User: What surface does this 63-residue minibinder cover on its target, a bacterial recombinase family protein?

Target: MKIGYARTSTLDQNLDLQLDALKNCGCEKIYQEQISSVKDHRPQLENCLQALRAGDTLYIWRLDRLGRSLKDLINIVTQLQEMDCELVSIKESIDTSTTSGKLTFHLFASLA

Starting binder: SLEERLIRKARKAARVARRIKRFFDKFAAGEASERDRRQNVKNMRELIRLLKEMIRILEEMEQ

A model of the two together, with the target as the first chain:
């Protein structure tokens, strides 16, 4: 199943753009939240990750909508891989189901 | 040679990856502008392109 996650940090007119992109990718369920700080609790992301099942793919607009730091992104991707789930980030064209996508995050882990 | 091409690509990929890390450090500190974010999308796409090329070279070397 294709699952979407969208986040805005303020009254952000770009939320509609994120939702449209996620729908265009075929996301059937989209978790969304508005939080003001990169350090804030992310309850809808937690709900999204808990709802994922093996074979699901998580779709996001851009990496900065998912992670607060490179380390945070690596931890989330590692969690997804442990669940047999994949990540697609639309704007960067990253897909962890591909060799280049997997290698990207391995390279990031070596830098962190 | 294939090995020389691979090394050149790896060096370029390392430079791009360091730019990406610098962006995420800036982003984590709350100092990244929207322009910085757009530039980093381009840097990520470049890294993916380089990694795909390196994978192809490695596959050729194994044959």
């Amino acid at each position: 199943m294709k699952i979407g996650y969208a986040r805005t940090s303020t009254l952000d007119q770009n939320l509609d753009l994120q939702l449209d992109a996620l729908k265009n990718c075929g996301c059937e369920k989209i978790y969304q939240e508005q939080i003001s700080s990169v350090k804030d609790h992310r309850p809808q992301l937690e709900n999204c990750l808990q709802a994922l099942r093996a074979g699901d793919t998580l779709y996001i607009w851009r990496l900065d909508r998912l992670g607060r730091s490179l380390k945070d992104l690596i931890n989330i991707v590692t969690q997804l891989q442990e669940m047999d789930c994949e990540l697609v980030s639309i704007k960067e064209s990253i897909d962890t189901s591909t060799t280049s996508g997997k290698l990207t995050f391995h390279l990031f882990a070596s830098l962190a | 040679s294939l090995e020389e091409r691979l090394i050149r690509k790896a060096r370029k990929a390392a430079r791009v990856a360091r730019r990406i890390k610098r962006f995420f450090d800036k982003f984590a500190a709350g100092e990244a502008s929207e322009r910085d974010r757009r530039q980093n999308v381009k840097n990520m796409r470049e890294l993916i392109r380089l990694l795909k090329e390196m994978i192809r070279i490695l596959e050729e070397m194994e044959q």

Expert: Its two helices cover a hydrophobic patch that includes target Leu63, Leu70, Leu73, Ile94, Leu103, Leu107 and Phe108, bordered by charged Arg62, Asp64, Lys91 and Glu92. All structures and outcomes here are computed, so experiments might disagree. Each variant is compared with the parent, the best design so far.

User: Would M44F disrupt binding to the target?

Expert: No, predicted binding looks undisturbed, and the parent stays. On helix 2, phenylalanine keeps methionine's contacts with target Leu63, Glu92, Ile94 and Phe108 and adds Thr104, while helix 1 both gains and loses contact.

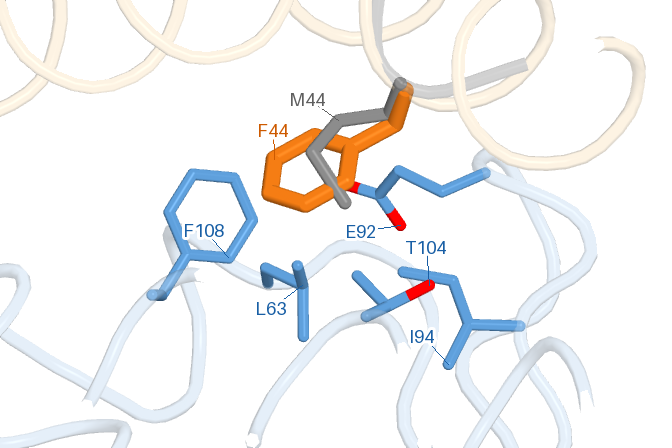
M44F, with the old side chain gray, the new one orange, and target Leu63, Ile94, Thr104 and Phe108 blue. In every panel, a dashed line is a polar contact in that particular model; the text counts only contacts that most of the models share.

User: Is A28N with I48F neutral for binding?

Expert: No, it's predicted to be detrimental. Binder position 28, on helix 1, still meets target Ser69. On helix 2, the bulkier Phe48 keeps target Ile94 but trades Thr104 for Ser93, Ser100 and Gly101. Either edit could be responsible.

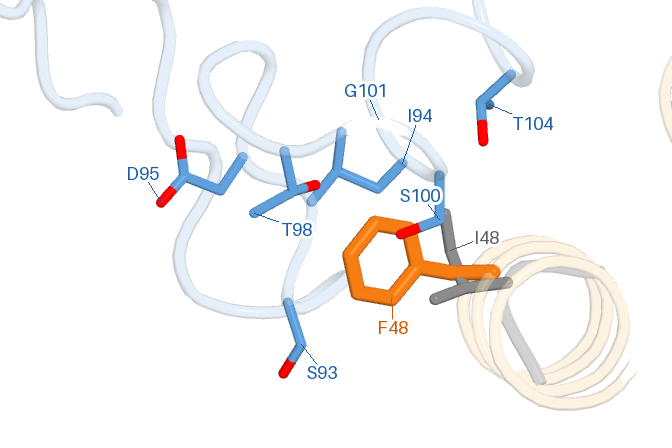
I48F beside target Ser93, Ile94, Ser100, Gly101 and Thr104.

User: Does R37A with M44F gain affinity?

Expert: Yes, predicted affinity improves greatly, and this becomes the parent. Binder Arg37, on helix 2, forms a salt bridge with target Asp64 but lies near the positive Arg62 and Arg65. Alanine gives up the bridge and probably relieves repulsion. Since M44F alone is neutral, R37A appears decisive, by itself or in concert with Phe44.

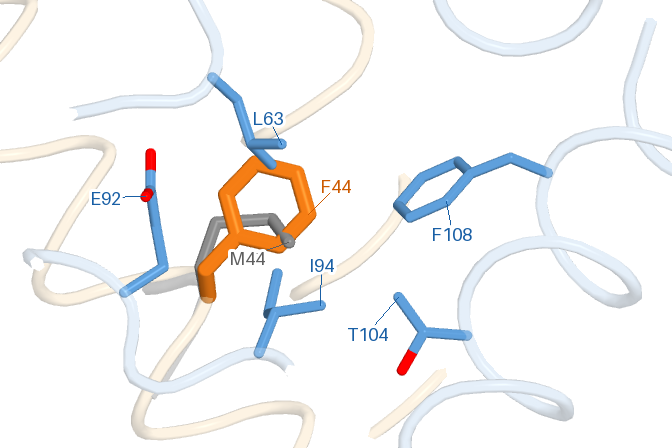
M44F among target Leu63, Glu92, Ile94, Thr104 and Phe108.

User: Would A17M disrupt binding?

Expert: No, it enhances modelled binding and is carried forward. On helix 1, alanine reaches only target Phe108, whereas methionine spans Leu107, Phe108 and Leu111. Nearby contacts shift, but the longer, flexible side chain plausibly covers this hydrophobic stretch better.

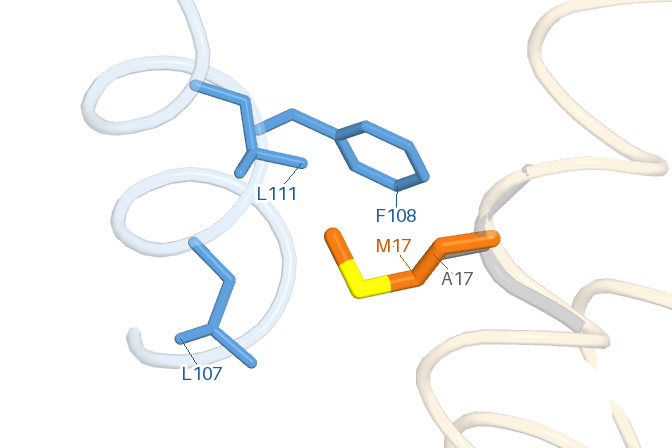
A17M against target Leu107, Phe108 and Leu111.

User: Is R45K with L47S a neutral change?

Expert: No, it's predicted to be very detrimental. On helix 2, Lys45 lacks arginine's hydrogen bond to the backbone of target Lys91. Small, polar Ser47 loses leucine's contact with target Phe108 and only grazes Thr104. This variant alone cannot separate the two losses.

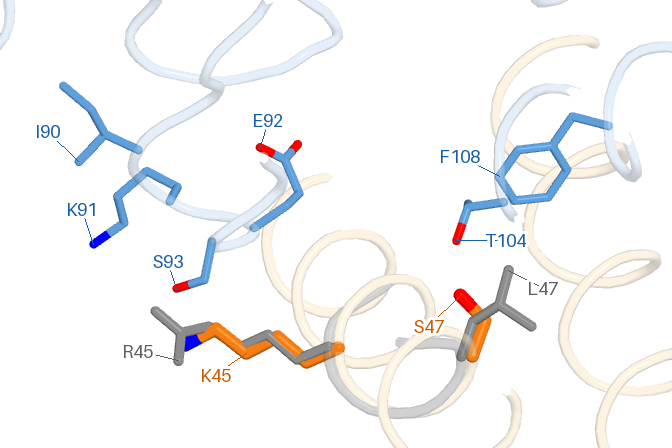
R45K and L47S near target Lys91, Glu92, Thr104 and Phe108.

User: Is F24P a gain-of-affinity substitution?

Expert: No, it sharply reduces predicted affinity. Binder Phe24, on helix 1, rests against target Ser69, Leu70 and Leu73. Proline removes the aromatic ring and may distort the helix, though the variant cannot be placed reliably enough to read its contacts.

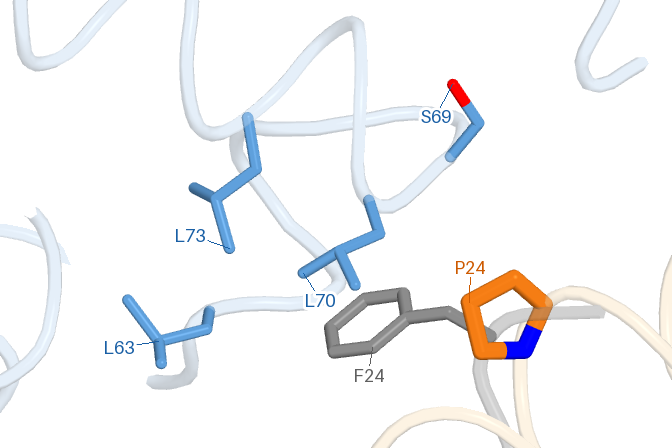
F24P laid onto the parent's pose, near target Ser69, Leu70 and Leu73.

User: Would F24V with R45V disrupt binding?

Expert: Yes, computed binding is severely disrupted, and the binder's placement is uncertain. Valine is probably too short to replace binder Phe24, and its side chain cannot make Arg45's hydrogen bond. It also suits helices poorly. Neither edit can be singled out.

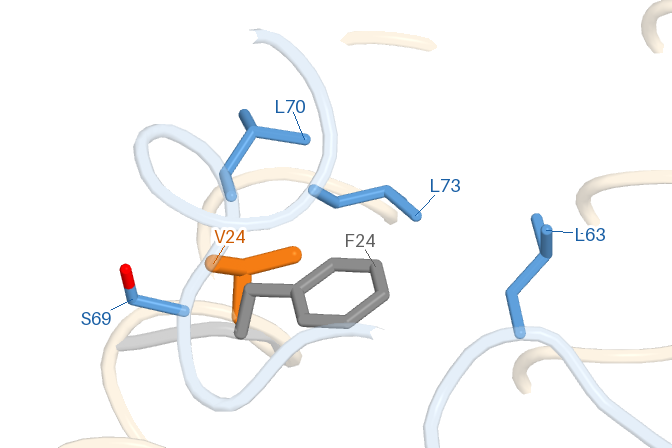
F24V overlaid on the parent's pose, beside target Leu63, Leu70 and Leu73.

User: Is F24L neutral as far as binding goes?

Expert: No, the prediction is much worse, with no dependable binding arrangement. Leucine is hydrophobic and favors helices, so the site by target Leu70 and Leu73 seems to need an aromatic ring's size or flat shape.

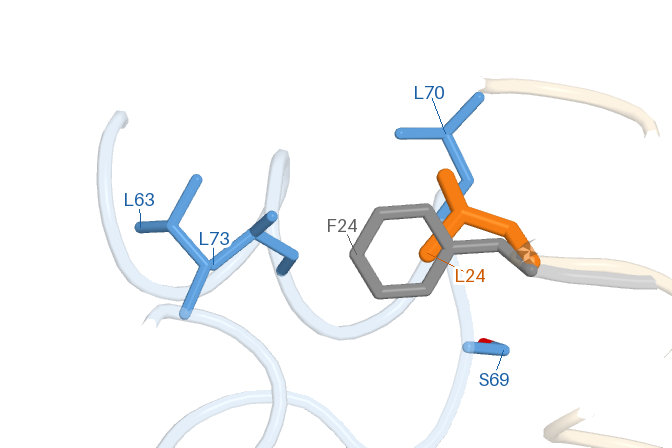
F24L superimposed on the parent's pose, with target Ser69, Leu70 and Leu73.

User: Does R45K alone gain affinity?

Expert: No, predicted affinity is about the same. Lysine keeps the contact with target Glu92, and the lost hydrogen bond to Lys91 appears dispensable. That points to L47S as the likely source of harm in the earlier pair.

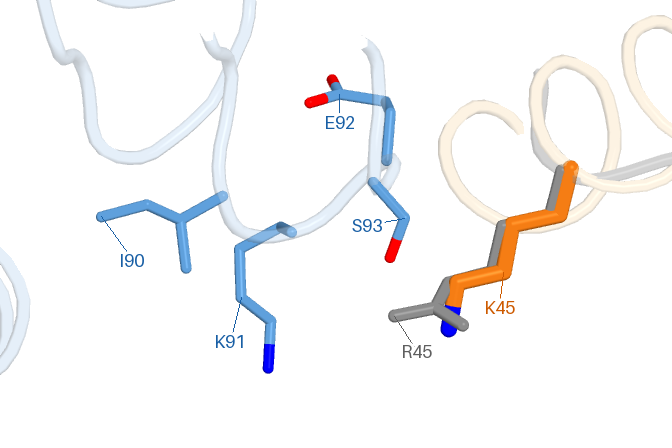
R45K beside target Lys91 and Glu92.

User: Would L51G disrupt binding?

Expert: Yes, binding is expected to weaken. Binder Leu51, on helix 2, lies against target Leu103, Thr104 and Leu107, while glycine scarcely reaches Leu103. Lost hydrophobic packing and a more flexible helix may both contribute.

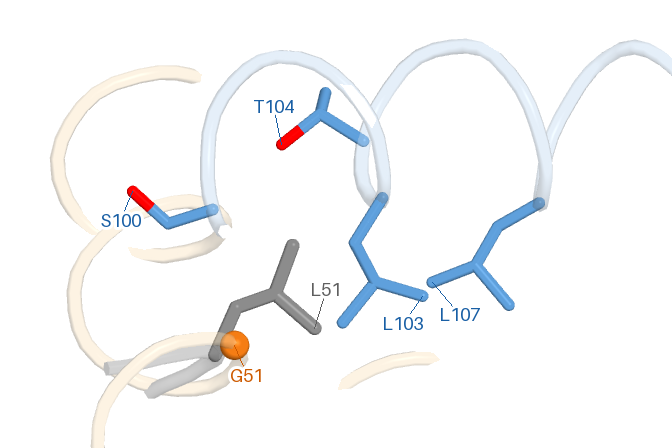
L51G facing target Leu103, Thr104 and Leu107.

User: Is L51R a neutral change?

Expert: No, it's modelled as highly detrimental. Arginine retains target Leu107 but loses Leu103 and Thor104. Beyond the missing packing, a charge probably pays a penalty for shedding water against this largely nonpolar surface.

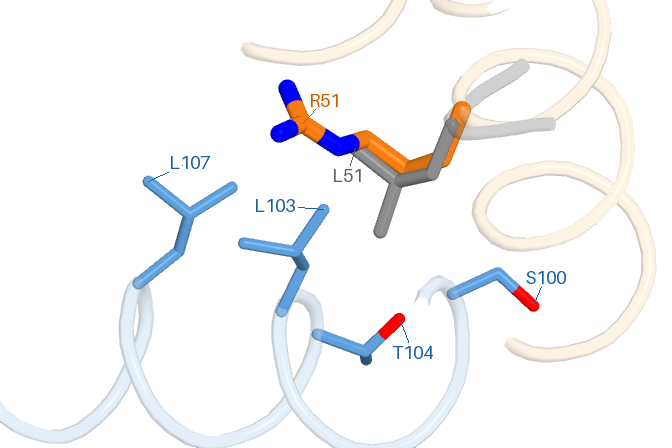
L51R near target Ser100, Leu103, Thr104 and Leu107.

User: Is K21R a gain-of-affinity substitution?

Expert: No, computed affinity is essentially unchanged. Both long, positive side chains reach from helix 1 to target Leu70, so the swap alters little.

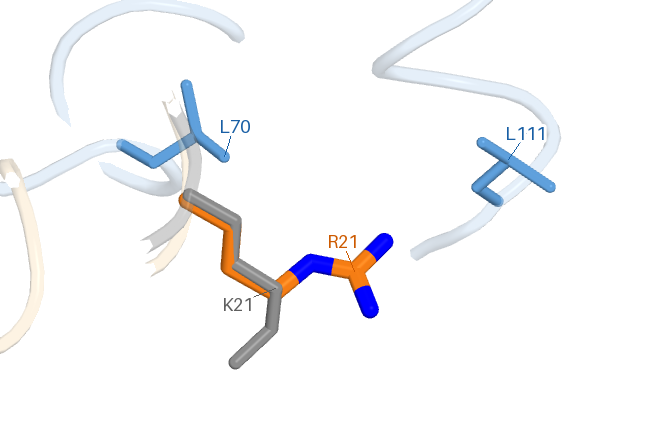
K21R with target Leu70 and Leu111.

User: Would I48L disrupt binding?

Expert: No, binding looks undisturbed in the prediction. Leucine matches isoleucine in size and hydrophobic character, and meets the same target residues, Ile94 and Ser100.

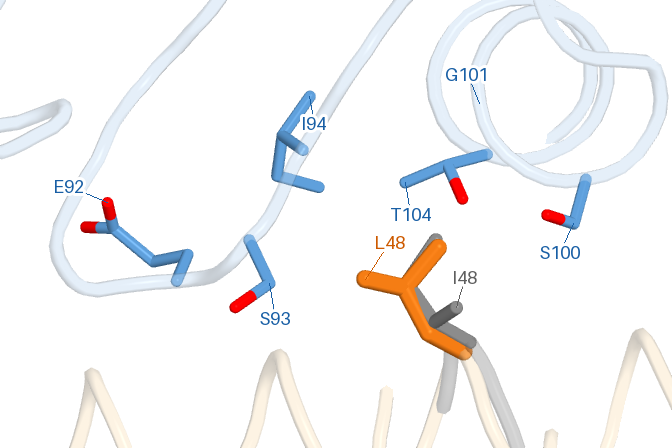
I48L beside target Ile94, Ser100 and Thr104.

User: Is F24W neutral for binding?

Expert: Yes, it's predicted to be neutral, so the parent keeps Phe24. Tryptophan holds target Ser69, Leu70 and Leu73 and adds Leu63, Asp64 and Gly67. The extra contacts bring no clear benefit, but the result supports an aromatic preference here.

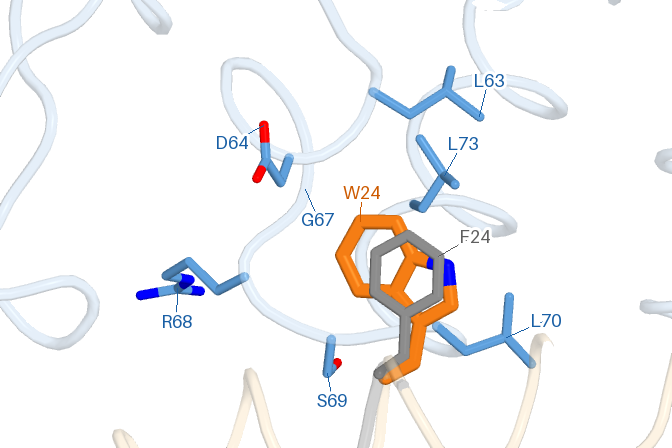
F24W among target Leu63, Asp64, Gly67, Ser69, Leu70 and Leu73.

User: Does A28P with E34K gain affinity?

Expert: No, modelled affinity falls steeply. Pro28 loses alanine's contact with target Ser69 and may strain helix 1. On helix 2, Lys34 reverses the charge, forfeiting the salt bridge to target Arg62 without finding a stable partner. Either or both could explain the fall.

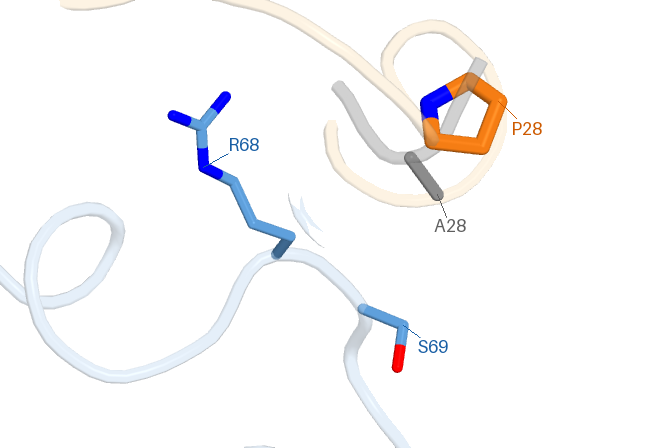
A28P next to target Arg68 and Ser69.

User: Would L47K with K52F disrupt binding?

Expert: Yes, predicted binding is badly disrupted, leaving no trustworthy placement. In the parent, Leu47 contacts target Phe108, while Lys52, further along helix 2, only skims target Ser100. Putting a charge at position 47 is a plausible cause, but the edits are not separated.

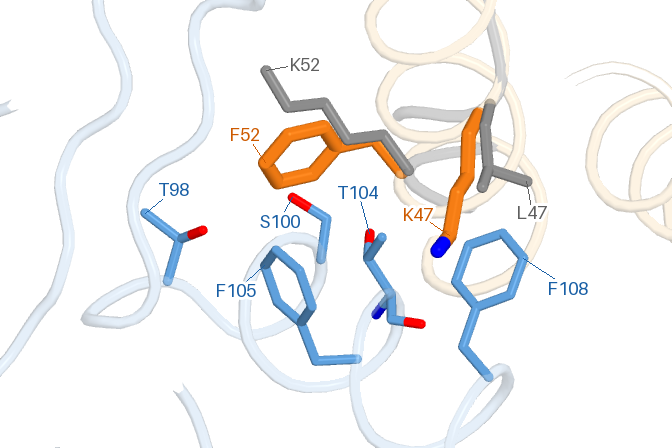
L47K and K52F laid onto the parent's pose, near target Ser100, Thr104 and Phe108.

User: Is M17A with I48K a neutral change?

Expert: No, it's computed to be detrimental. Ala17 gives up target Leu107 and Leu111. Lys48 exchanges packing against target Ile94 and Ser100 for a hydrogen bond to the Ser93 backbone. Undoing the helpful A17M could suffice to explain this, so lysine's own effect is unclear.

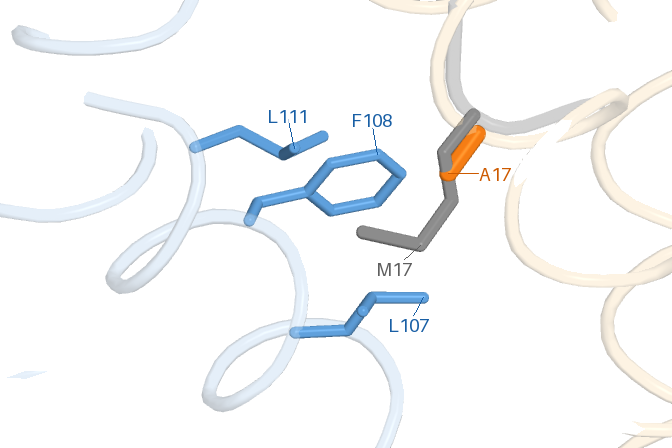
M17A facing target Leu107, Phe108 and Leu111.

User: Is K52R a gain-of-affinity substitution?

Expert: No, expected affinity stays about level. Both side chains only brush target Ser100, and the charge is conserved.

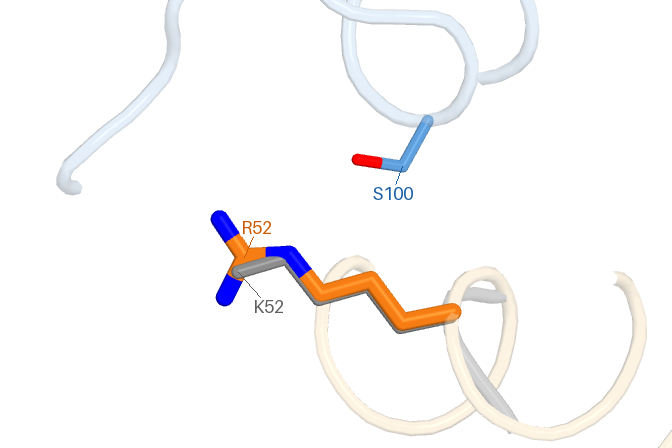
K52R near target Ser100.

User: Which design comes out best, and what does this target want from a binder?

Expert: The best carries A17M, R37A and M44F. It is predicted to bind far better than the start, with a confidently modelled interface.

Final binder: SLEERLIRKARKAARVMRRIKRFFDKFAAGEASERDARQNVKNFRELIRLLKEMIRILEEMEQ

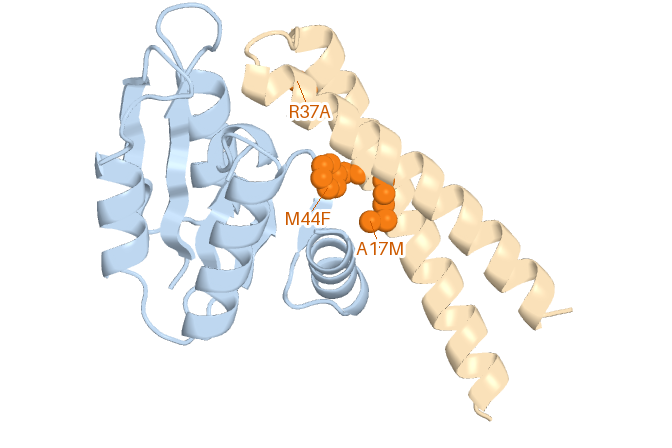
The final complex, with the target pale blue, the binder pale orange and side chains changed from the start as orange spheres.

On binder helix 1, the predictions favor an aromatic residue at 24, phenylalanine or tryptophan, against target Leu70 and Leu73, and methionine over alanine at 17, across target Leu107, Phe108 and Leu111. On helix 2, they favor leucine at 51 and probably at 47. Near target Arg62, they prefer alanine to arginine at binder position 37, at least alongside Phe44, and binder Glu34 may be worth keeping, though that evidence comes from paired edits.

There is latitude for methionine or phenylalanine at binder position 44 in the starting design, isoleucine or leucine at 48, and lysine or arginine at 21, 45 and 52. The predictions argue against smaller, nonaromatic residues at 24, glycine or arginine at 51 and, less certainly, polar residues at 47 or proline at 28.